The target is an FeS cluster biogenesis domain-containing protein from Enterococcus. Its binding site combines a short helix with nearby strands and loops.

Target sequence: MKIILDERVTDWLQGKLQPQDRLYLDFEDGIGPFANTEISCRLDLSFRLIITGKNYPEKGLEVYNIPVETSVGVFHIKESSLPYFEEENFLTFSPQMALRLKGASGILADNIPLLRMSQEQAGVKE

The starting binder is a helical minibinder of 72 residues: SLLYKIKRRIINKIERIFLLILHKVIRKFGPNSKLANKLIEFAQKEPEFDPEFIKRVFLLKEIYEKIEEKNQ

Predicted starting complex, target first:
């Protein structure tokens, strides 16, 4: 399985990243430390692109066990999201300049937000 | 042809919605629940669903079966 960024997304995302950042292309399926504890009944589950810095807690992140090399570095994918990917997945901008994931069958996800998760958002569970 | 392309787009959207529904059912009731199994059987019998989509349906079920085994 491959994730391919076009040149515009590559340049844009490189401008958002800092040294030692990690990237997660996260599907909102309720699994992992980024999950909202309130499970929605909505049918609009989709992807989020999540950045964490060097100090972000690693606990629970082991579910993102599928590394995918890209032009900007490794995207960390969780196994439970694999059914929503194709063999080749293209990350591009929509005409509205929002992130869009496309495969051979068409648009897989639209309006993908970019989120930076801080140590405070990880919850102080200690 | 244009008609085939339009039909394929509609079916792809239906497949996507179906997968999301199945995912919610599997999360709530389990991958081996009666409702999950009925939805999977429906998908297998639908002639318009792409065989590659059916592989993703079973992949989803298998992933959650592994998650349940891990928690035992």
């Amino acid at each position: 399985m491959k994730i391919i960024l076009d040149e515009r997304v590559t340049d844009w995302l490189q401008g958002k990243l800092q040294p030692q950042d990690r990237l997660y292309l996260d599907f909102e399926d309720g699994i992992g430390p980024f999950a909202n504890t309130e499970i929605s009944c909505r049918l609009d589950l989709s992807f989020r692109l999540i950045i964490t810095g060097k100090n972000y807690p690693e606990k629970g992140l082991e579910v993102y066990n599928i590394p995918v090399e890209t032009s900007v570095g490794v995207f960390h994918i969780k196994e439970s999201s694999l059914p929503y990917f194709e063999e080749e997945n293209f990350l591009t901008f929509s005409p509205q300049m929002a992130l869009r994931l496309k495969g051979a069958s068409g648009i897989l996800a639209d309006n993908i937000p970019l989120l930076r998760m801080s140590q405070e958002q990880a919850g102080v569970k200690e | 042809s244009l008609l085939y392309k339009i039909k394929r787009r509609i079916i792809n959207k239906i497949e996507r919605i179906f997968l999301l529904i199945l995912h919610k059912v599997i999360r709530k009731f389990g991958p081996n629940s009666k409702l999950a199994n009925k939805l999977i059987e429906f998908a297998q019998k639908e002639p318009e669903f792409d065989p590659e989509f059916i592989k993703r349906v079973f992949l989803l079920k298998e992933i959650y079966e592994k998650i349940e085994e891990k928690n035992q």

At the outset, binder helix 1 lies across target Phe27, Asp29, Leu43, Leu45 and Tyr84, while binder helix 3 rests against the target helix around Glu79 and Pro83. All structures and binding outcomes here are computed predictions, not measurements. Each mutant is made from, and compared with, the baseline, meaning the best design so far.

## Asn12 to Ser

Asn12, in binder helix 1, only grazes target Ser105. Is Asn12 to Ser predicted to weaken or strengthen the binder's grip?

Result: Neither. The predicted grip is essentially unchanged, and the baseline stays. The shorter serine also just brushes Ser105, so there seems to be little contact to lose here.

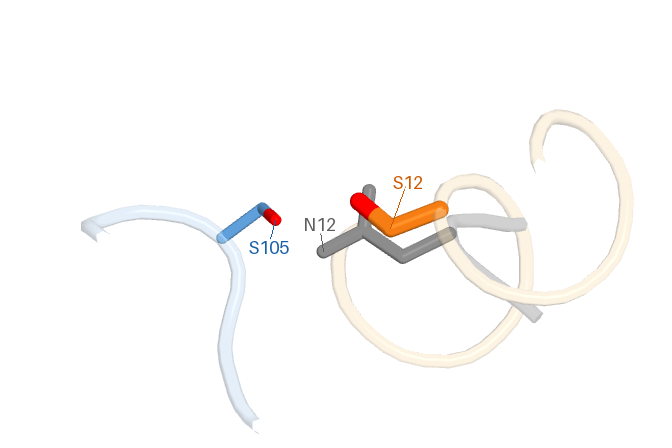
Asn12 to Ser beside target Ser105, with the old side chain in gray, the new one in orange and the target in blue. Dashes in these pictures mark polar contacts in a single prediction; only those that persist from model to model count as bonds in the text.

## Ile63 to Asp

Ile63, in binder helix 3, rests against target Glu79, Ser80 and Pro83. What is the computed binding outcome of Ile63 to Asp?

Result: A large predicted reduction, so Ile63 stays. The mutant cannot be placed reliably on the target. Aspartate probably fares badly because it removes a nonpolar surface and brings a negative charge near Glu79.

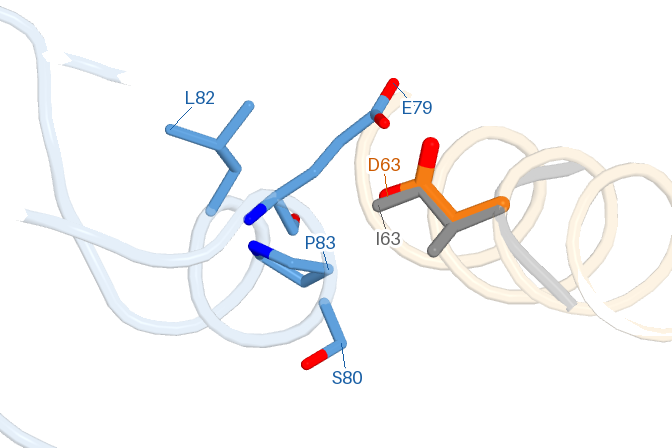
Ile63 to Asp, overlaid on the baseline pose, with target Glu79, Ser80, Leu82 and Pro83.

## His23 to Arg

His23, in binder helix 1, touches target Asp29 and Tyr84 and hydrogen-bonds to the latter. Does His23 to Arg help or hurt predicted binding?

Result: Neither, and the baseline keeps His23. Arginine leaves Tyr84 and bonds to the backbone of target Asp29 and Ser40. Binder Leu19 gains a backbone hydrogen bond to Tyr84, while binder Lys24 loses its bond to Ser40. The gains and losses may cancel.

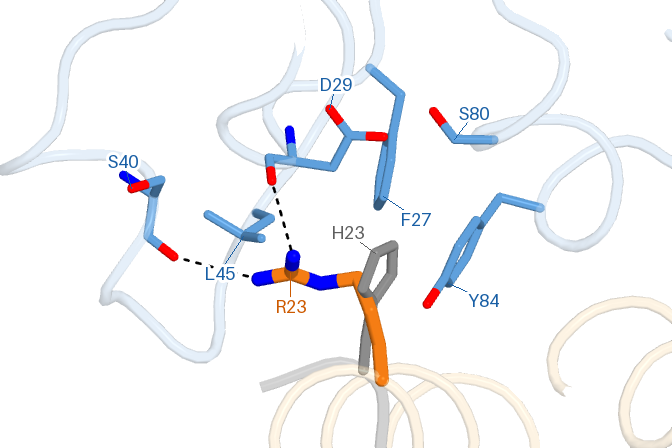
His23 to Arg among target Phe27, Asp29, Ser40 and Tyr84.

## Leu59 to Phe

Leu59, in binder helix 3, sits against target Leu82 and Pro83. Would you expect Leu59 to Phe to loosen or tighten the modelled grip?

Result: It loosens the modelled grip, and Leu59 stays. No dependable bound arrangement emerges. Both residues are hydrophobic, so the likely difficulty is fitting a larger, flat ring into leucine's space.

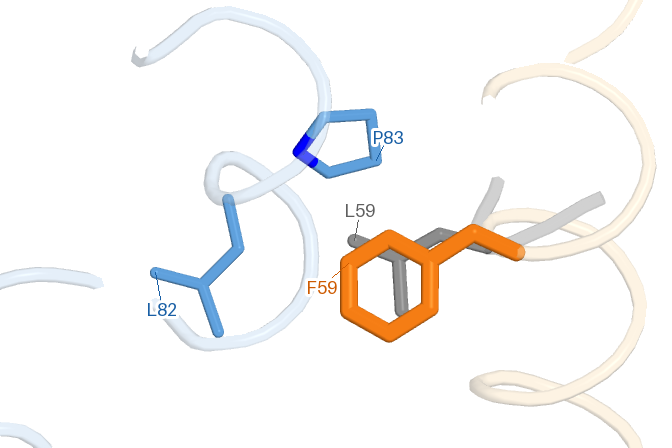
Leu59 to Phe next to target Leu82 and Pro83.

## Asn12 to Arg

Binder Asn12 makes only glancing contact with target Ser105, in a loop. What does Asn12 to Arg do to predicted binding?

Result: No meaningful shift, so the replacement is not kept. Arginine lies against Ser105 and hydrogen-bonds to its backbone. The cost of ordering a long, flexible side chain may offset that added contact.

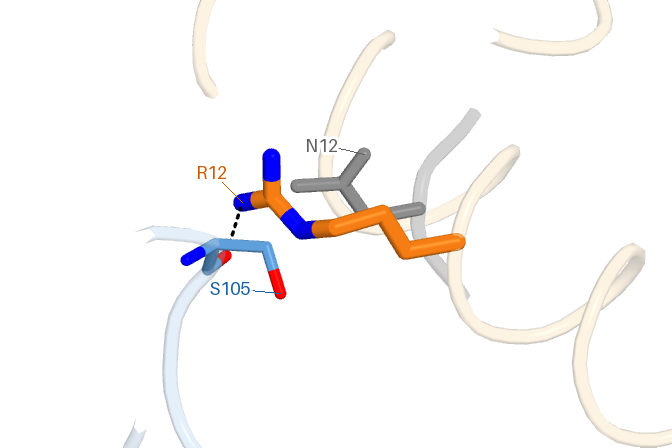
Asn12 to Arg beside target Ser105.

## Lys24 to Arg

Lys24, in binder helix 1, hydrogen-bonds to the backbone of target Ser40, Cys41 and Arg42, and leans on target Leu43 and Leu45. Does Lys24 to Arg help or hurt in the prediction?

Result: Neither, and Lys24 remains. Arginine keeps only a faint contact with Ser40, while binder Leu19 gains a backbone hydrogen bond to target Tyr84. The lysine's bonds to this loop may be worth less than they appear.

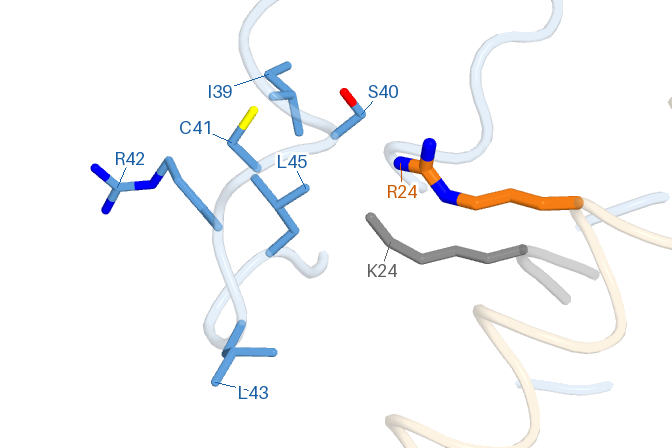
Lys24 to Arg along target Ser40, Cys41, Arg42, Leu43 and Leu45.

## Leu60 to Tyr

Leu60, in binder helix 3, presses on target Pro83. Does Leu60 to Tyr weaken or strengthen the computed hold on the target?

Result: It greatly weakens the computed hold, so Leu60 stays. The mutant's position is too uncertain to read contacts from. Tyrosine may be too bulky here, and its hydroxyl may lack a partner.

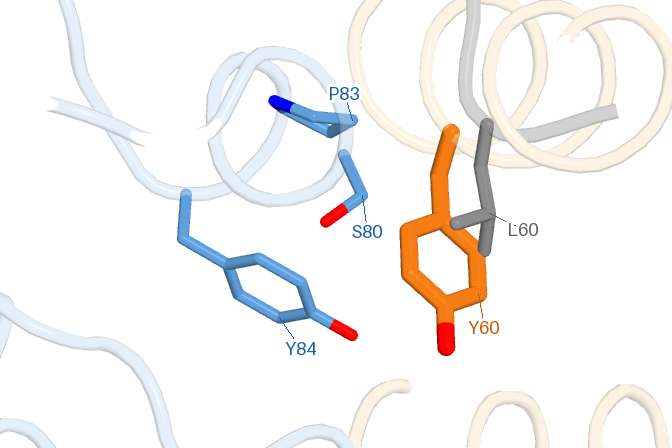
Leu60 to Tyr near target Ser80, Pro83 and Tyr84.

## Asn12 to His

Binder Asn12 scarcely reaches target Ser105. What binding outcome is predicted for Asn12 to His?

Result: No appreciable change, and the baseline stands. The histidine ring makes fuller contact with Ser105. With serine, arginine and histidine all behaving like asparagine, this position appears to contribute little.

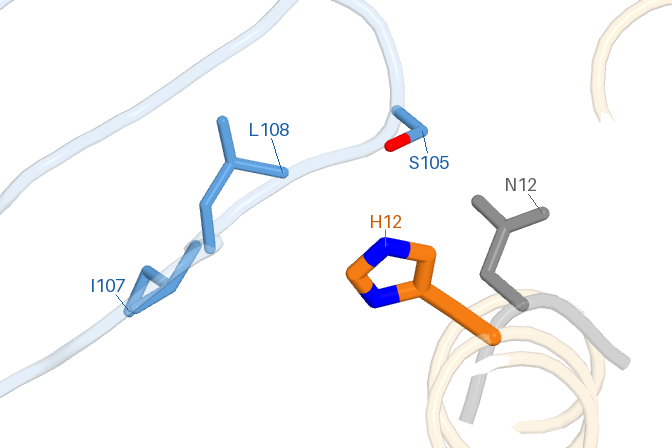
Asn12 to His with target Ser105, Ile107 and Leu108.

## Leu60 to Phe

Binder Leu60 meets the ring of target Pro83. Does Leu60 to Phe, an aromatic replacement with no hydroxyl, help or hurt modelled binding?

Result: It hurts, though less than tyrosine does, and Leu60 is retained. Again the prediction settles on no clear placement. The comparison suggests that the ring itself fits poorly and that the hydroxyl adds a further penalty.

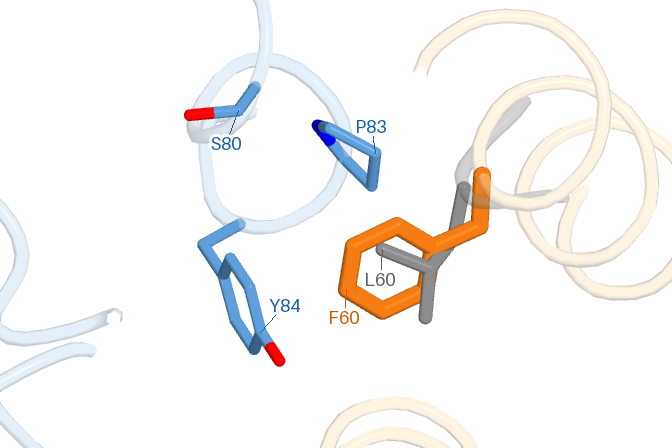
Leu60 to Phe near target Ser80, Pro83 and Tyr84.

## Arg56 to Tyr

Arg56, in binder helix 3, lies against target Pro83 and hydrogen-bonds to its backbone. Is the predicted grip weaker or stronger after Arg56 to Tyr?

Result: Weaker, so Arg56 stays. The mutant has no trustworthy bound position. A stiff tyrosine probably cannot reach the backbone carbonyl as the flexible arginine does.

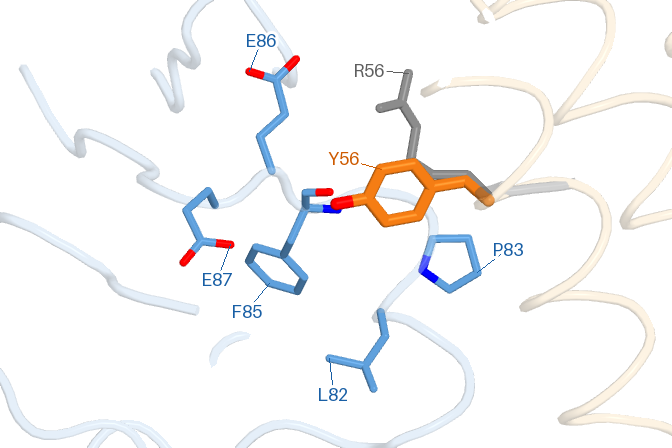
Arg56 to Tyr, overlaid on the baseline pose, with target Leu82, Pro83, Phe85, Glu86 and Glu87.

## Ile63 to Thr

Binder Ile63 covers target Glu79, Ser80 and Pro83. How does computed binding respond to Ile63 to Thr?

Result: It falls, and Ile63 is kept. How this mutant sits on the target is unclear. Threonine is branched like isoleucine but smaller and more polar. Since it is uncharged, the loss suggests that nonpolar bulk matters here, and that aspartate's charge makes matters worse.

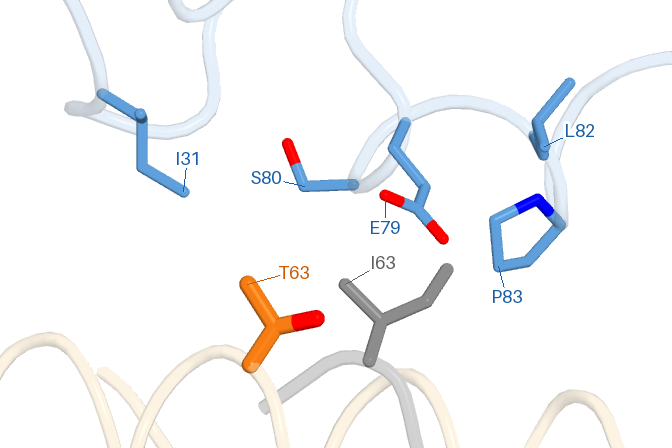
Ile63 to Thr among target Ile31, Glu79, Ser80 and Pro83.

## Leu20 to Phe

Leu20, in binder helix 1, nestles against target Phe27 and Tyr84. Is Leu20 to Phe predicted to help or hurt?

Result: It helps greatly, and this mutant becomes the baseline. Phenylalanine keeps those aromatic neighbours and also reaches target Asp44 and Leu45. Binder Arg16 gains contact with Leu45 and a hydrogen bond to the backbone of Tyr84. The ring probably fills a hydrophobic hollow that leucine leaves partly empty. The same replacement hurts at binder positions 59 and 60, so its value depends on the surroundings.

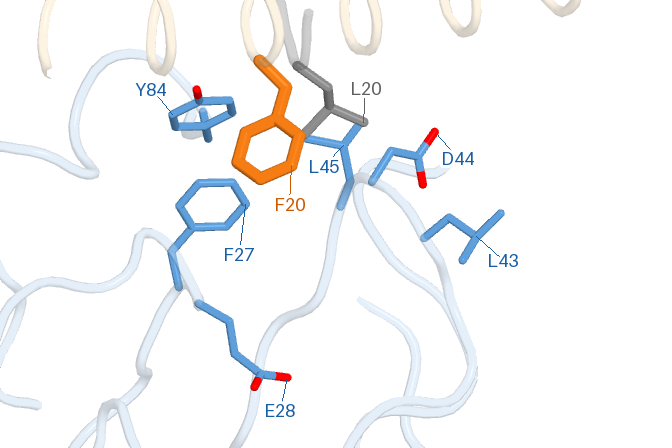
Leu20 to Phe among target Phe27, Leu43, Asp44, Leu45 and Tyr84.

## Arg56 to Phe

In the new baseline, binder Arg56 still touches target Pro83 and bonds to its backbone. Does Arg56 to Phe weaken or strengthen the expected grip?

Result: It sharply weakens the expected grip, and Arg56 stays. No reliable docking is predicted. The phenylalanine side chain cannot donate a hydrogen bond and carries no charge, and either loss could matter.

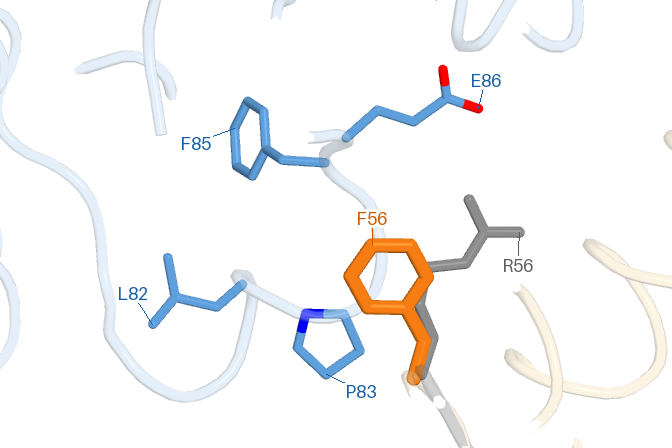
Arg56 to Phe, overlaid on the baseline pose, with target Leu82, Pro83, Phe85 and Glu86.

## His23 to Gln

Binder His23 contacts target Asp29 and Tyr84, with a hydrogen bond to Tyr84. What is the modelled binding outcome of His23 to Gln?

Result: An improvement, so the baseline now carries Phe20 and Gln23. Glutamine preserves histidine's contacts and adds a hydrogen bond to Asp29. Its flexible side chain ends in an amide that can both donate and accept, which probably lets it engage Asp29 without giving up Tyr84 as arginine does.

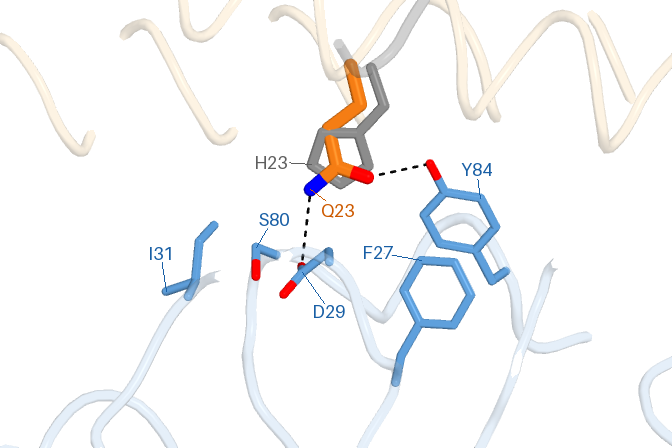
His23 to Gln with target Phe27, Asp29, Ile31, Ser80 and Tyr84.

## Arg56 to Tyr alongside Phe20 and Gln23

Binder Arg56 retains its contact and hydrogen bond with target Pro83. On this baseline, does Arg56 to Tyr help or hurt predicted binding?

Result: It hurts badly, and Arg56 remains. This time the contacts can be read: tyrosine touches Pro83 but makes no bond to its backbone. Binder Asn12 gains a hydrogen bond to target Ser105, which does not compensate. This supports the idea that packing alone is insufficient at position 56.

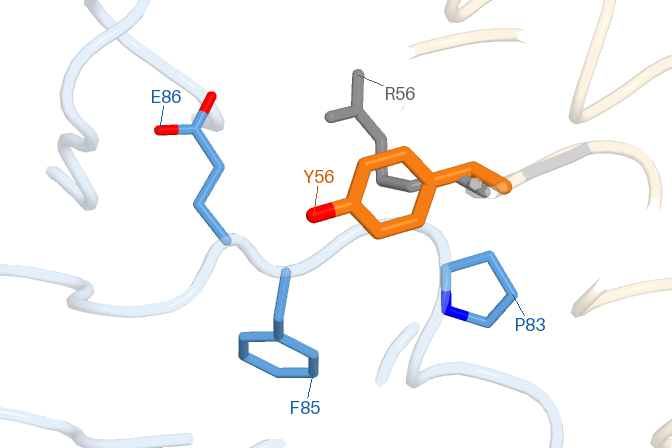
Arg56 to Tyr beside target Pro83, Phe85 and Glu86.

## Arg27 to Lys

Arg27, in binder helix 1, hydrogen-bonds to the backbone of target Asp29 and rests on target Ile31. Does Arg27 to Lys loosen or tighten the predicted hold?

Result: It loosens the predicted hold, so Arg27 is kept. Lysine finds no lasting contact with the target. Because the positive charge is preserved, arginine's longer reach and broad hydrogen-bonding tip are probably what count.

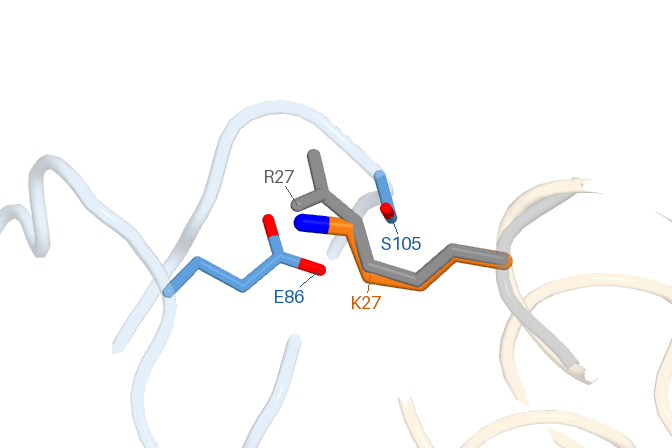
Arg27 to Lys, with the baseline binder overlaid on the mutant's pose and target Glu86 and Ser105 drawn.

## Gln23 to Tyr

Binder Gln23 touches and hydrogen-bonds to target Asp29 and Tyr84. What happens to computed binding with Gln23 to Tyr?

Result: It drops steeply, and Gln23 stays. The mutant's placement is unresolved. Since the long arginine is tolerated here on the starting design, the likely trouble is tyrosine's large, rigid ring, which may be unable to aim its hydroxyl at glutamine's partners.

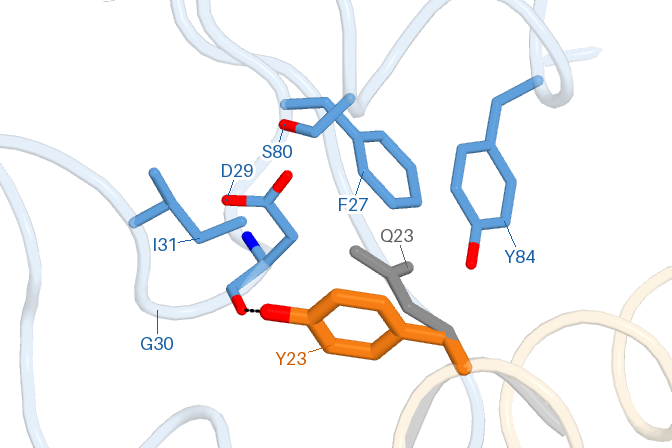
Gln23 to Tyr among target Phe27, Asp29, Ile31 and Tyr84.

## Arg27 to Trp

Binder Arg27 reaches target Ile31 and the backbone of target Asp29. Does Arg27 to Trp help or hurt the modelled interaction?

Result: It hurts greatly, and the baseline is unchanged. Tryptophan makes no consistent target contact. Binder Arg16 loses its packing against target Leu45, as does binder Gln23 against Asp29, although binder Arg56 gains a salt bridge to target Glu86. Losing arginine's anchor and adding a bulky ring may shift helix 1.

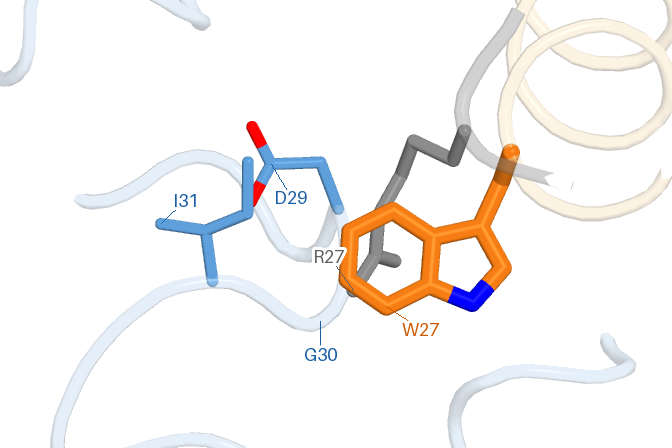
Arg27 to Trp near target Asp29, Gly30 and Ile31.

## Phe20 to Met

In this baseline, binder Phe20 is surrounded by target Phe27, Asp29, Leu43, Leu45 and Tyr84. Is Phe20 to Met predicted to weaken or strengthen the grip?

Result: The predicted grip is far weaker, so Phe20 stays. Methionine reaches only Leu45 and Tyr84. Binder Arg16 also stops packing against Leu45, and binder Gln23 against Asp29. Like leucine, methionine is hydrophobic but seems to lack the broad, flat surface that fills this hollow.

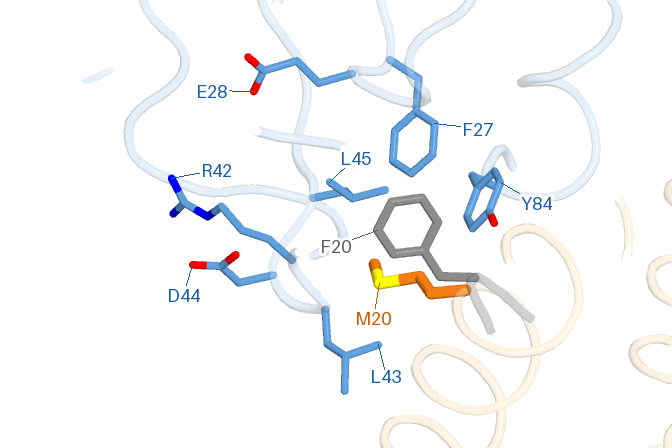
Phe20 to Met among target Phe27, Leu43, Asp44, Leu45 and Tyr84.

## What this target wants from a binder

The best design overall carries Leu20 to Phe and His23 to Gln. It is predicted to bind far better than the starting design, and its interface is modelled with confidence.

Final sequence: SLLYKIKRRIINKIERIFLFILQKVIRKFGPNSKLANKLIEFAQKEPEFDPEFIKRVFLLKEIYEKIEEKNQ

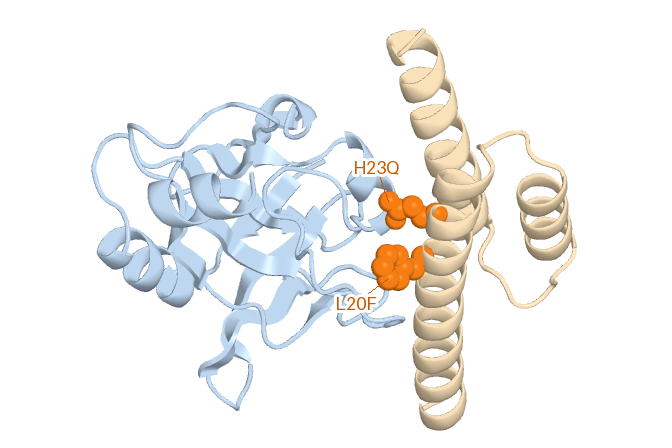
The whole final complex, with the target in pale blue, the binder in pale orange, and the Leu20 to Phe and His23 to Gln replacements as orange spheres.

On binder helix 1, the predictions favor phenylalanine at position 20, filling the space among target Phe27, Leu43, Leu45 and Tyr84. They favor glutamine at 23, bonding to target Asp29 and Tyr84, and arginine at 27, reaching the backbone of Asp29. Binder Arg16, Leu19 and Ile21 also line the final interface, but no mutant tests them.

On binder helix 3, the predictions favor aliphatic side chains around target Pro83: leucine at 59 and 60 and isoleucine at 63. Arginine at 56 adds a hydrogen bond to that proline's backbone. Binder Tyr64, against target Ile31 and Ser80, and binder Lys66, in a salt bridge with target Glu79, remain untested.

The predictions argue against the aromatic replacements tried at binder positions 27, 56, 59 and 60, tyrosine at 23, lysine at 27, small polar or acidic residues at 63, and slimmer hydrophobic residues at 20. Position 12 tolerates varied side chains and position 24 accepts arginine, neither with any predicted gain. Above all, the modelled interface favors nonpolar side chains shaped to their spaces, with hydrogen bonds placed close beside them.